# Reviewing a nanobody interface with a Pyrodictium MarR-type protein

This site on the HTH marR-type domain-containing protein from Pyrodictium posed a problem of mixed charge. A binder had to accommodate an acidic helix, a small nonpolar patch on that helix, and neighbouring strands where glutamate sat among arginines. All structures and binding outcomes described here were computed, not measured.

Target sequence: MAGGEMGAADTGGGLTPSQAAVLLAVYRGVDRVEELARALRLPRETVEDIVGELEAMGMLEEYRSGLIFKRRRLRLTRRGLDAVPEAMRLMEHAAQAAKRLVEARLARQEARRLEAPADAGLPEEELLAIAPLLPMLGLLSAAEALMLLDLLSGLDAGGAGGGG

Starting nanobody: QVQLQESGGGLVQAGGSLRLSCAASGSVSRIYIMGWYRQAPGKQRELLASITSKGRIYYADSVKDRFTISRDNAKNTVYLQINSLKPEDTAVYYCNSKTRDDDGNSDEYWGQGTQVTVSS

Co-folded model of the target and the binder:
Amino acid sequence: MAGGEMGAADTGGGLTPSQAAVLLAVYRGVDRVEELARALRLPRETVEDIVGELEAMGMLEEYRSGLIFKRRRLRLTRRGLDAVPEAMRLMEHAAQAAKRLVEARLARQEARRLEAPADAGLPEEELLAIAPLLPMLGLLSAAEALMLLDLLSGLDAGGAGGGG
Amino acid sequence: QVQLQESGGGLVQAGGSLRLSCAASGSVSRIYIMGWYRQAPGKQRELLASITSKGRIYYADSVKDRFTISRDNAKNTVYLQINSLKPEDTAVYYCNSKTRDDDGNSDEYWGQGTQVTVSS
């Protein structure tokens, strides 16, 4: 029985976009779960799940810092640092999908009004989770990021049911 | 608050197999990751495999085609099946668990280790 653990649980290069986003946020210095939840606009519990997955993959570790009030902080392991290029490639792919969605929305606003939302080729909840990080990485302009977030917030209001 | 007891190590000939066990006791409901590491003399400790409380499994590239992690929730025990053993697999194998309490604090616990020696 070969391959008993099929699916997204594969090792090495199998980062999800959400895992890549958290990994890169920590790489850029966002080292507390509360800050990650704010930056990614995710519930704390969801961020804890992603952090736990990265810890289980050996990419992220926790440490405590502070003299009087020791606080839980996150840092990348060497394996996590080695995964930064792949995480960036995933974010670049997501940014291109986000740009297509924004451009399609602008084209529809100019030509005619449409009821159906555009399909970006990525799950909308994944795009919502990473959208605030894309301008930090230089992959979207601030204007594009704001348009993306506005678009996805409207879709999120209509699309409650796909979440992780 | 968590105690880990490894077993199943020993001397085995190259090409052979062993199954390591790690029984967890104490505050086991707080465990969110259990994993296996190894450390050969003079080398750094290396993560081999882990499993989250939600069932996600990770393997290091060096062992993913030969090692299998599994879990028996009724016994709070994780296993590491190690096949096609090579002399370079000789090391002390350690079980690890990570807990998170209601306040969000994380703790890490290690077993005493079990020796695996692979003869050529």

Numbering is sequential along each chain and follows no antibody scheme. Every substitution was made in the binder, and each round began from the best design so far, called the parent sequence.

## Round 1: R56K/Y58F/N105F

In CDR2, Arg56 formed a salt bridge with target Glu53, while Tyr58 lay against target Ala56 and Met57 and hydrogen-bonded to target Arg79. In CDR3, Asn105 hydrogen-bonded to target Arg64. Predicted binding improved relative to the starting sequence, and all three substitutions were carried forward.

Lys56 rested against target Glu53, Phe58 covered target Glu53, Ala56 and Met57, and Phe105 met target Arg64, Lys70, Arg71 and Arg72. Binder Arg100 lost its salt bridge to target Glu48. An aromatic ring among long cationic side chains plausibly helped, although no substitution was tested alone.

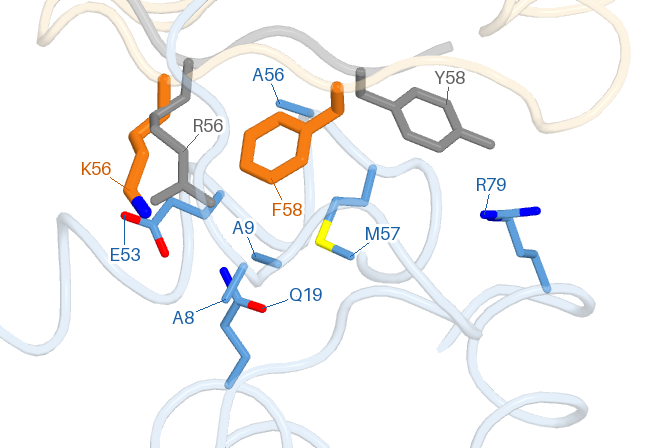
Y58F and R56K, with old side chains gray, new ones orange, and target residues including Glu53, Ala56, Met57 and Arg79 blue. Each close-up shows one of several predicted models, with close polar atoms joined by dashes; the text follows the consensus of the predictions, so the two can differ.

## Round 2: T52I/I57K/D107N

In CDR2, Thr52 grazed target Gly52 and Ala56, and Ile57 grazed target Met6. Asp107 in CDR3 formed a salt bridge with target Arg64. The mutant looked like an improvement in the predictions and became the parent sequence.

The pose shifted, leaving Ile52 and Lys57 in only light contact and Asn107 hydrogen-bonded to target Arg64. Binder Lys56 now formed a salt bridge with target Glu53, and binder Ser106 exchanged its hydrogen bond to target Glu62 for packing. These contacts did not clearly explain the gain.

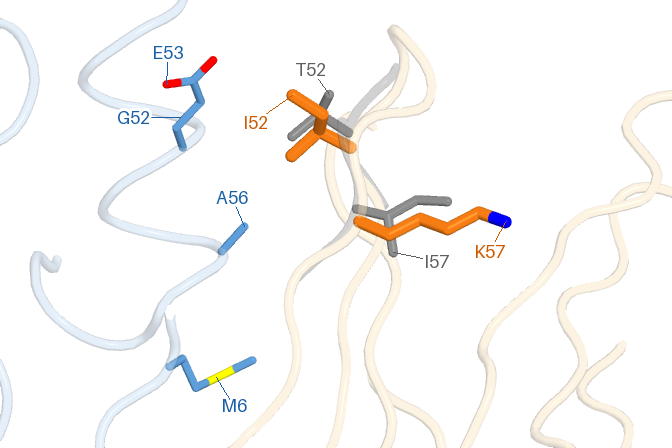
T52I and I57K beside target Met6, Gly52, Glu53 and Ala56.

## Round 3: K56L/F105I/S106F

Lys56 paired with target Glu53, Phe105 occupied the target's basic cluster, and Ser106 touched target Glu62. Placed in the parent sequence, these substitutions shifted predicted binding sharply for the worse.

No reliable pose emerged. Losing a charge pair and an aromatic face while adding bulk at position 106 may have been too disruptive.

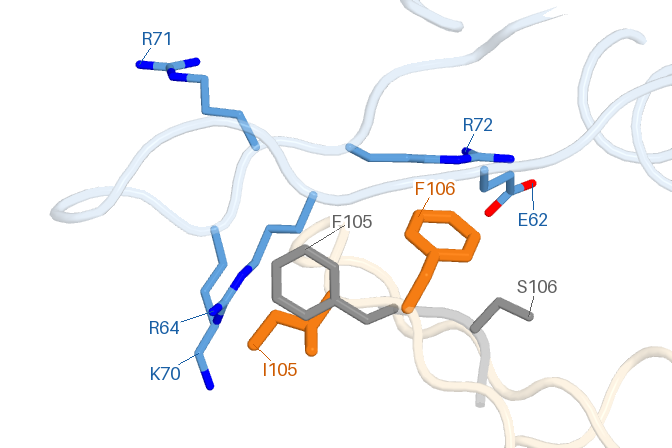
F105I and S106F near target Glu62, Arg64 and Arg72.

## Round 4: K57H/F58R/R100K

Lys57 brushed target Ala9, Phe58 covered the nonpolar patch, and Arg100 in CDR3 paired with target Glu62 near target Arg72. This variant was predicted to bind far worse.

The binder could not be placed with confidence. Charge at position 58 probably suited the patch poorly, and lysine may not have reproduced arginine's hydrogen-bonding geometry.

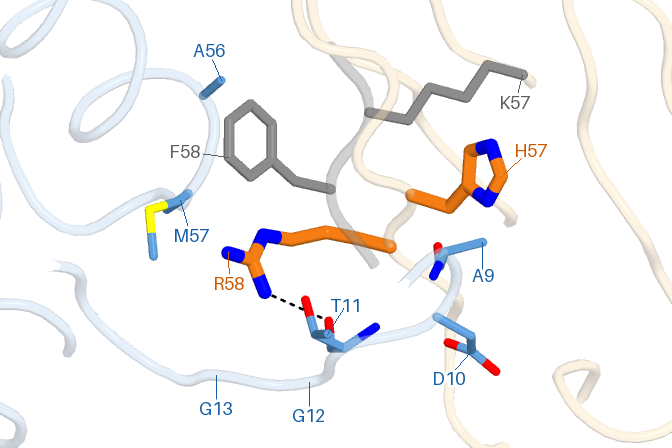
F58R and K57H near target Ala9, Ala56 and Met57.

## Round 5: I33V/R100L/D101S

Ile33 in CDR1 lay against target Glu55 and Ala56, Arg100 bridged to target Glu62, and Asp101 skimmed target Arg64. Computed binding weakened greatly relative to the parent sequence.

The new contacts were uncertain. Leucine could not form the salt bridge, and the shorter valine may have loosened packing on the helix.

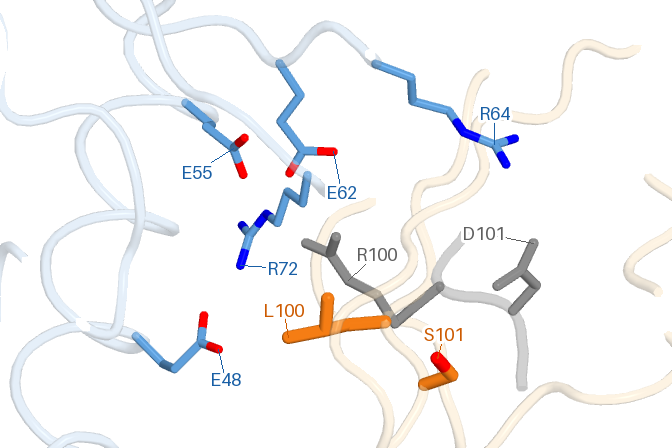
R100L and D101S near target Glu55, Glu62 and Arg64.

## Round 6: I33L/S50A/S106P

Ile33 contacted target Glu55 and Ala56, Ser50 in CDR2 hydrogen-bonded to the backbone of target Ala56, and Ser106 touched target Glu62. As modelled, the mutant looked like a large step backward.

In a shifted pose, Leu33 moved to target Gly52, Ala50 only grazed target Ala56, and Pro106 met target Glu62 and Arg72. Binder Arg100 regained target Glu48, but binder Asn107 lost its hydrogen bond. Removing the serine hydroxyl and changing the branching at position 33 may have unseated the binder.

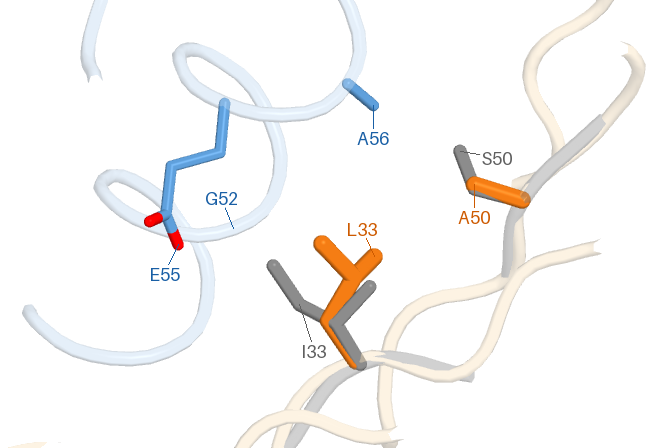
I33L and S50A at target Gly52, Glu55 and Ala56, with the old binder laid onto the new pose.

## Round 7: F58L/G104Y/F105K

Phe58 covered the nonpolar patch, Gly104 in CDR3 brushed target Glu62 and Arg72, and Phe105 lay in the basic cluster. Together, the substitutions moved predicted binding in a strongly unfavorable direction.

No dependable pose resulted. Both phenylalanine rings were gone, and Lys105 would probably have been repelled by the target's arginines.

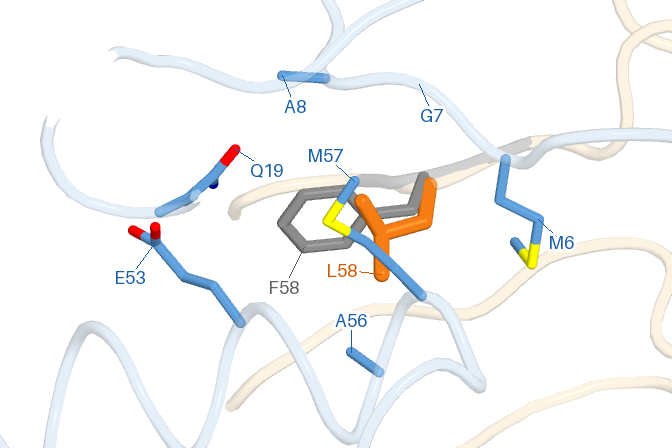
F58L near target Glu53, Ala56 and Met57, overlaid on the parent's pose.

## Round 8: F58R/R100Q/D101E

Phe58 rested on target Glu53, Ala56 and Met57, Arg100 paired with target Glu62, and Asp101 grazed target Arg64. For this variant, the interface was expected to bind far worse.

Its geometry remained unresolved. As in round 4, adding charge at the nonpolar patch while replacing Arg100 was a plausible cause.

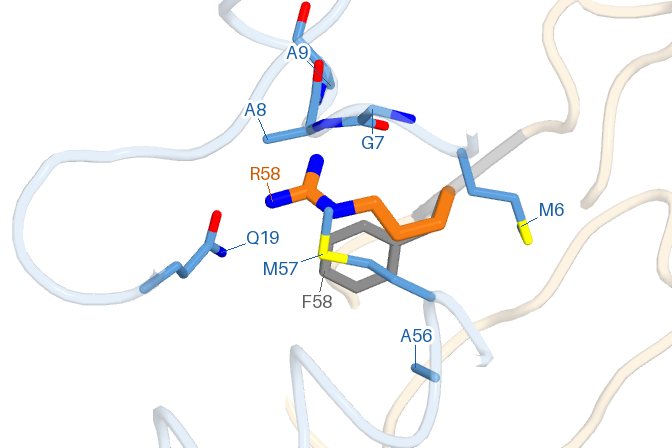
F58R near target Gln19, Ala56 and Met57, overlaid on the parent's pose.

## Round 9: S50R/F58M/R100L

Ser50 and Phe58 both contacted target Ala56, while Arg100 engaged target Glu62. The predicted binding was much weaker than that of the parent sequence.

No trustworthy arrangement was found. Arginine may have been too large for the serine's space, and Leu100 offered no charge to the glutamate.

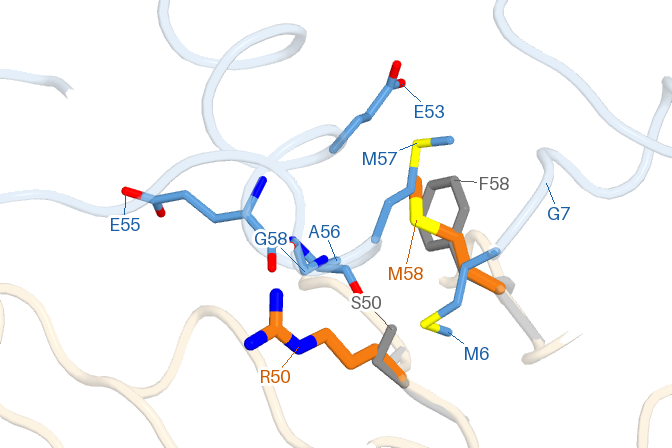
F58M and S50R near target Ala56, Met57 and Gly58, overlaid on the parent's pose.

## Round 10: I33N/I52H/R100D

Ile33 sat against target Glu55 and Ala56, Ile52 skimmed the same helix, and Arg100 bridged to target Glu62. In the predictions, this mutant looked like a major setback.

The pose was uncertain. Asp100 would have faced a like charge in target Glu62, and polar replacements for both isoleucines probably packed less well.

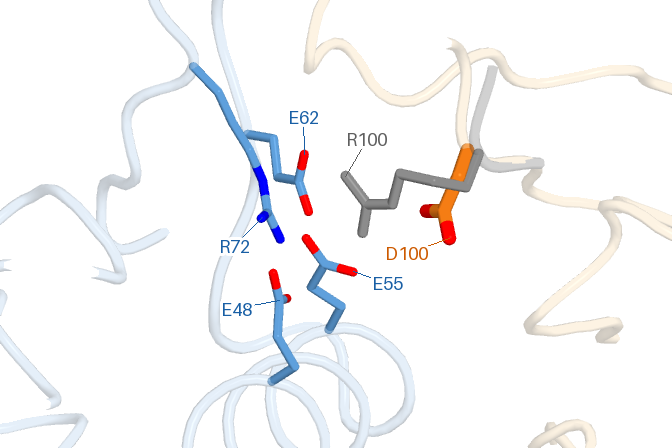
R100D near target Glu48, Glu55, Glu62 and Arg72, overlaid on the parent's pose.

## Round 11: K54R/F58L/F105Y

Lys54 in CDR2 formed a salt bridge with target Asp49, Phe58 covered the nonpolar patch, and Phe105 met the basic cluster. Introduced into the parent sequence, these substitutions steeply reduced computed binding.

No reliable contacts were available to explain so large a loss from conservative changes. Shape may have mattered as much as chemical class.

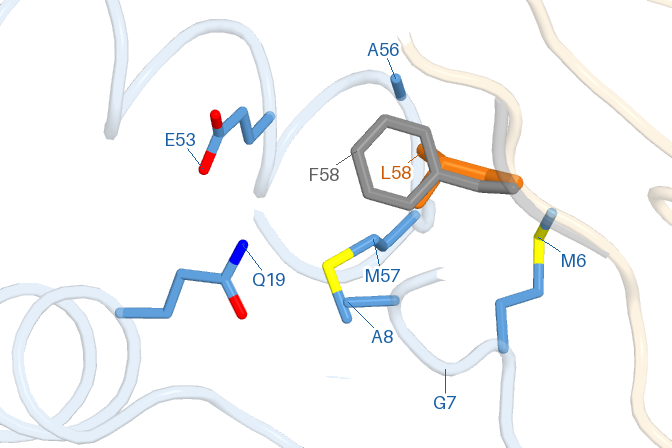
F58L beside target Glu53, Ala56 and Met57, overlaid on the parent's pose.

## Round 12: S50D/F58Y/F105L

Ser50 bonded to the backbone of target Ala56, Phe58 lay nearby, and Phe105 contacted the basic cluster. The variant was modelled as binding far worse.

It had no convincing pose. Tyr58 had been accommodated in the starting design, so suspicion fell more on a carboxylate beside the acidic helix and the missing ring at position 105.

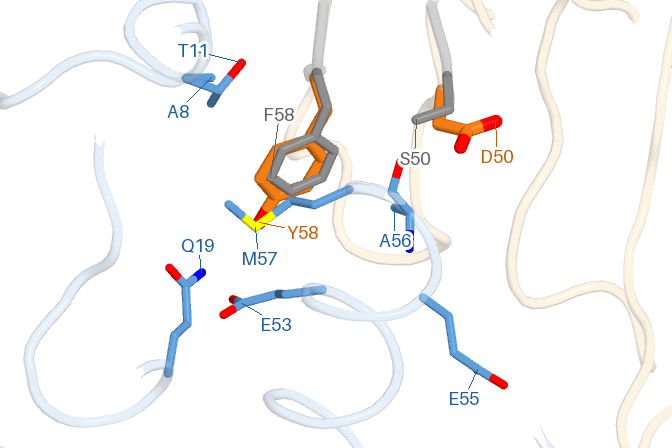
F58Y and S50D near target Glu53, Glu55, Ala56 and Met57.

## Round 13: I33F/I52V/G104P

Ile33 contacted target Glu55 and Ala56, Ile52 grazed that helix, and Gly104 brushed target Glu62 and Arg72. Predicted binding fell far below that of the parent sequence.

Phe33 and Val52 settled against target Gly52 in an altered pose, with Pro104 skimming target Arg64 and Lys70. Binder Ser53 and Lys98 gained polar contacts, but binder Ser50 lost its backbone hydrogen bond and Arg100 its bridge to target Glu62. The bulky ring or rigid proline may have forced this exchange.

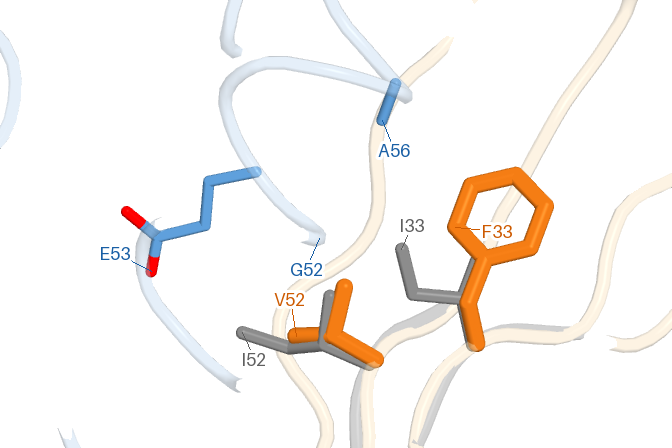
I33F and I52V at target Gly52, Glu53 and Ala56, with the old binder laid onto the new pose.

## Round 14: Y59S/F105G/N107D

Tyr59 in CDR2 had no stable target contact, Phe105 spanned the basic cluster, and Asn107 hydrogen-bonded to target Arg64. By prediction, the mutant looked like a long step backward.

The pose moved, Ser59 made no steady contact, and Gly105 scarcely reached target Arg64. Asp107 restored its salt bridge and binder Ser106 its hydrogen bond, apparently without compensating for the lost ring.

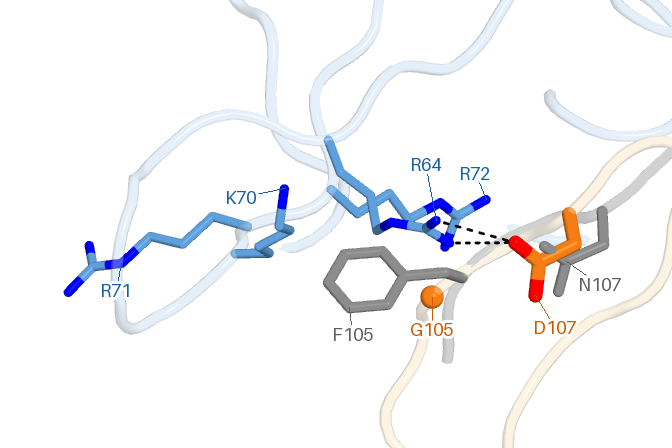
F105G and N107D beside target Arg64, Lys70, Arg71 and Arg72.

## Round 15: K54N/Y59I/D101T

Lys54 paired with target Asp49, Tyr59 lacked a steady partner, and Asp101 grazed target Arg64. In the parent sequence, these substitutions shifted predicted binding unfavorably, though less severely than in the preceding round.

None of the new residues held a target contact, although binder Ile52 and Lys56 packed against the helix in a shifted pose. The lost salt bridge was the likeliest cost.

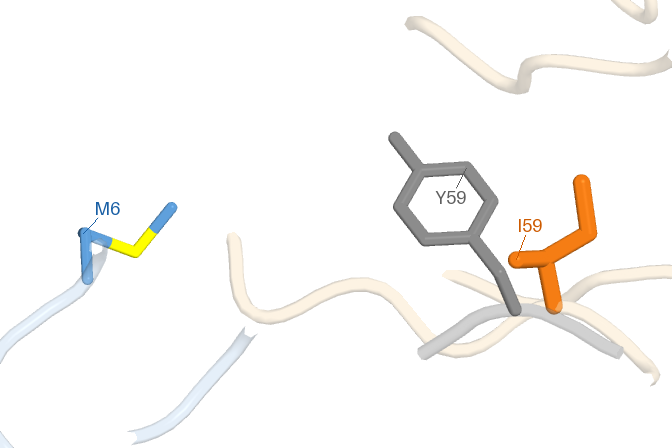
Y59I shown with target Met6.

## Round 16: Y32L/I33D/F105Y

Tyr32 in CDR1 hydrogen-bonded to target Glu55, Ile33 lay against target Glu55 and Ala56, and Phe105 spanned the basic cluster. This interface was predicted to bind far worse.

The binder shifted: Leu32 lost steady contact, Asp33 kept only target Ala56, and Tyr105 kept only target Arg64. Reduced packing and repulsion between Asp33 and target Glu55 probably contributed.

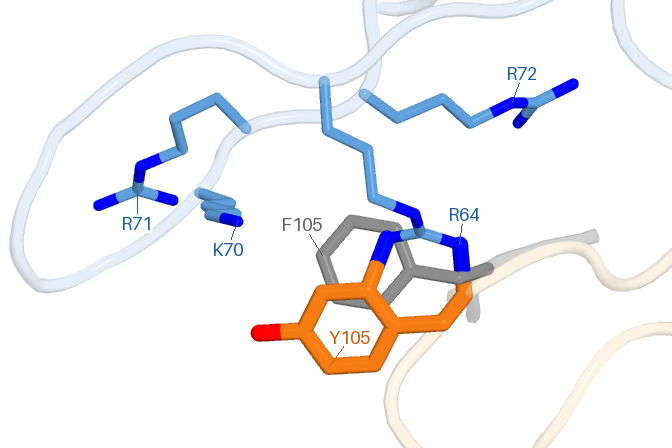
F105Y beside target Arg64, Lys70, Arg71 and Arg72.

## The resulting design

The best design came from round 2. It carried T52I/R56K/I57K/Y58F/N105F/D107N, had a confidently modelled interface, and was predicted to bind far better than the start.

Final sequence: QVQLQESGGGLVQAGGSLRLSCAASGSVSRIYIMGWYRQAPGKQRELLASIISKGKKFYADSVKDRFTISRDNAKNTVYLQINSLKPEDTAVYYCNSKTRDDDGFSNEYWGQGTQVTVSS

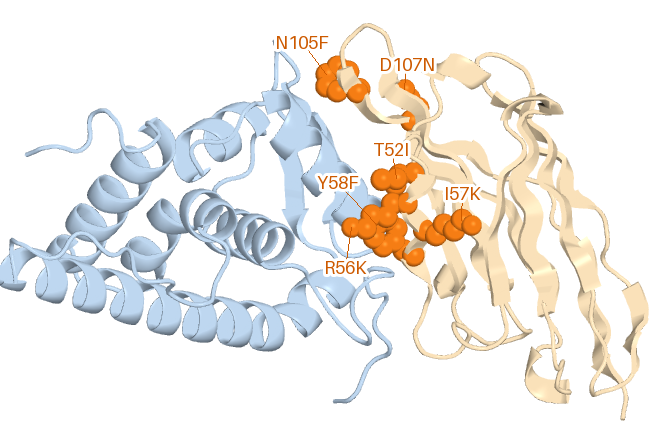
The whole final complex, with the target pale blue, the binder pale orange, and side chains differing from the start as orange spheres.

## What the predictions favor

Along the acidic helix, the predictions favored binder Lys54 and Lys56 opposite target Asp49 and Glu53, and binder Tyr32 hydrogen-bonded to target Glu55. The patch at target Ala56 and Met57 suited the binder's nonpolar Ile33, Phe58 and framework Leu47, with the small hydroxyl of Ser50 reaching the target backbone.

On the strands, they favored binder Arg100 and Ser106 against target Glu62, binder Phe105 across the basic cluster, and binder Asn107 as a polar partner for target Arg64.

They argued against charge at binder positions 33, 50 and 58, against replacing Arg100, and against giving up Phe105, even for tyrosine. Because substitutions always came in groups, each of these single-position preferences remains an inference.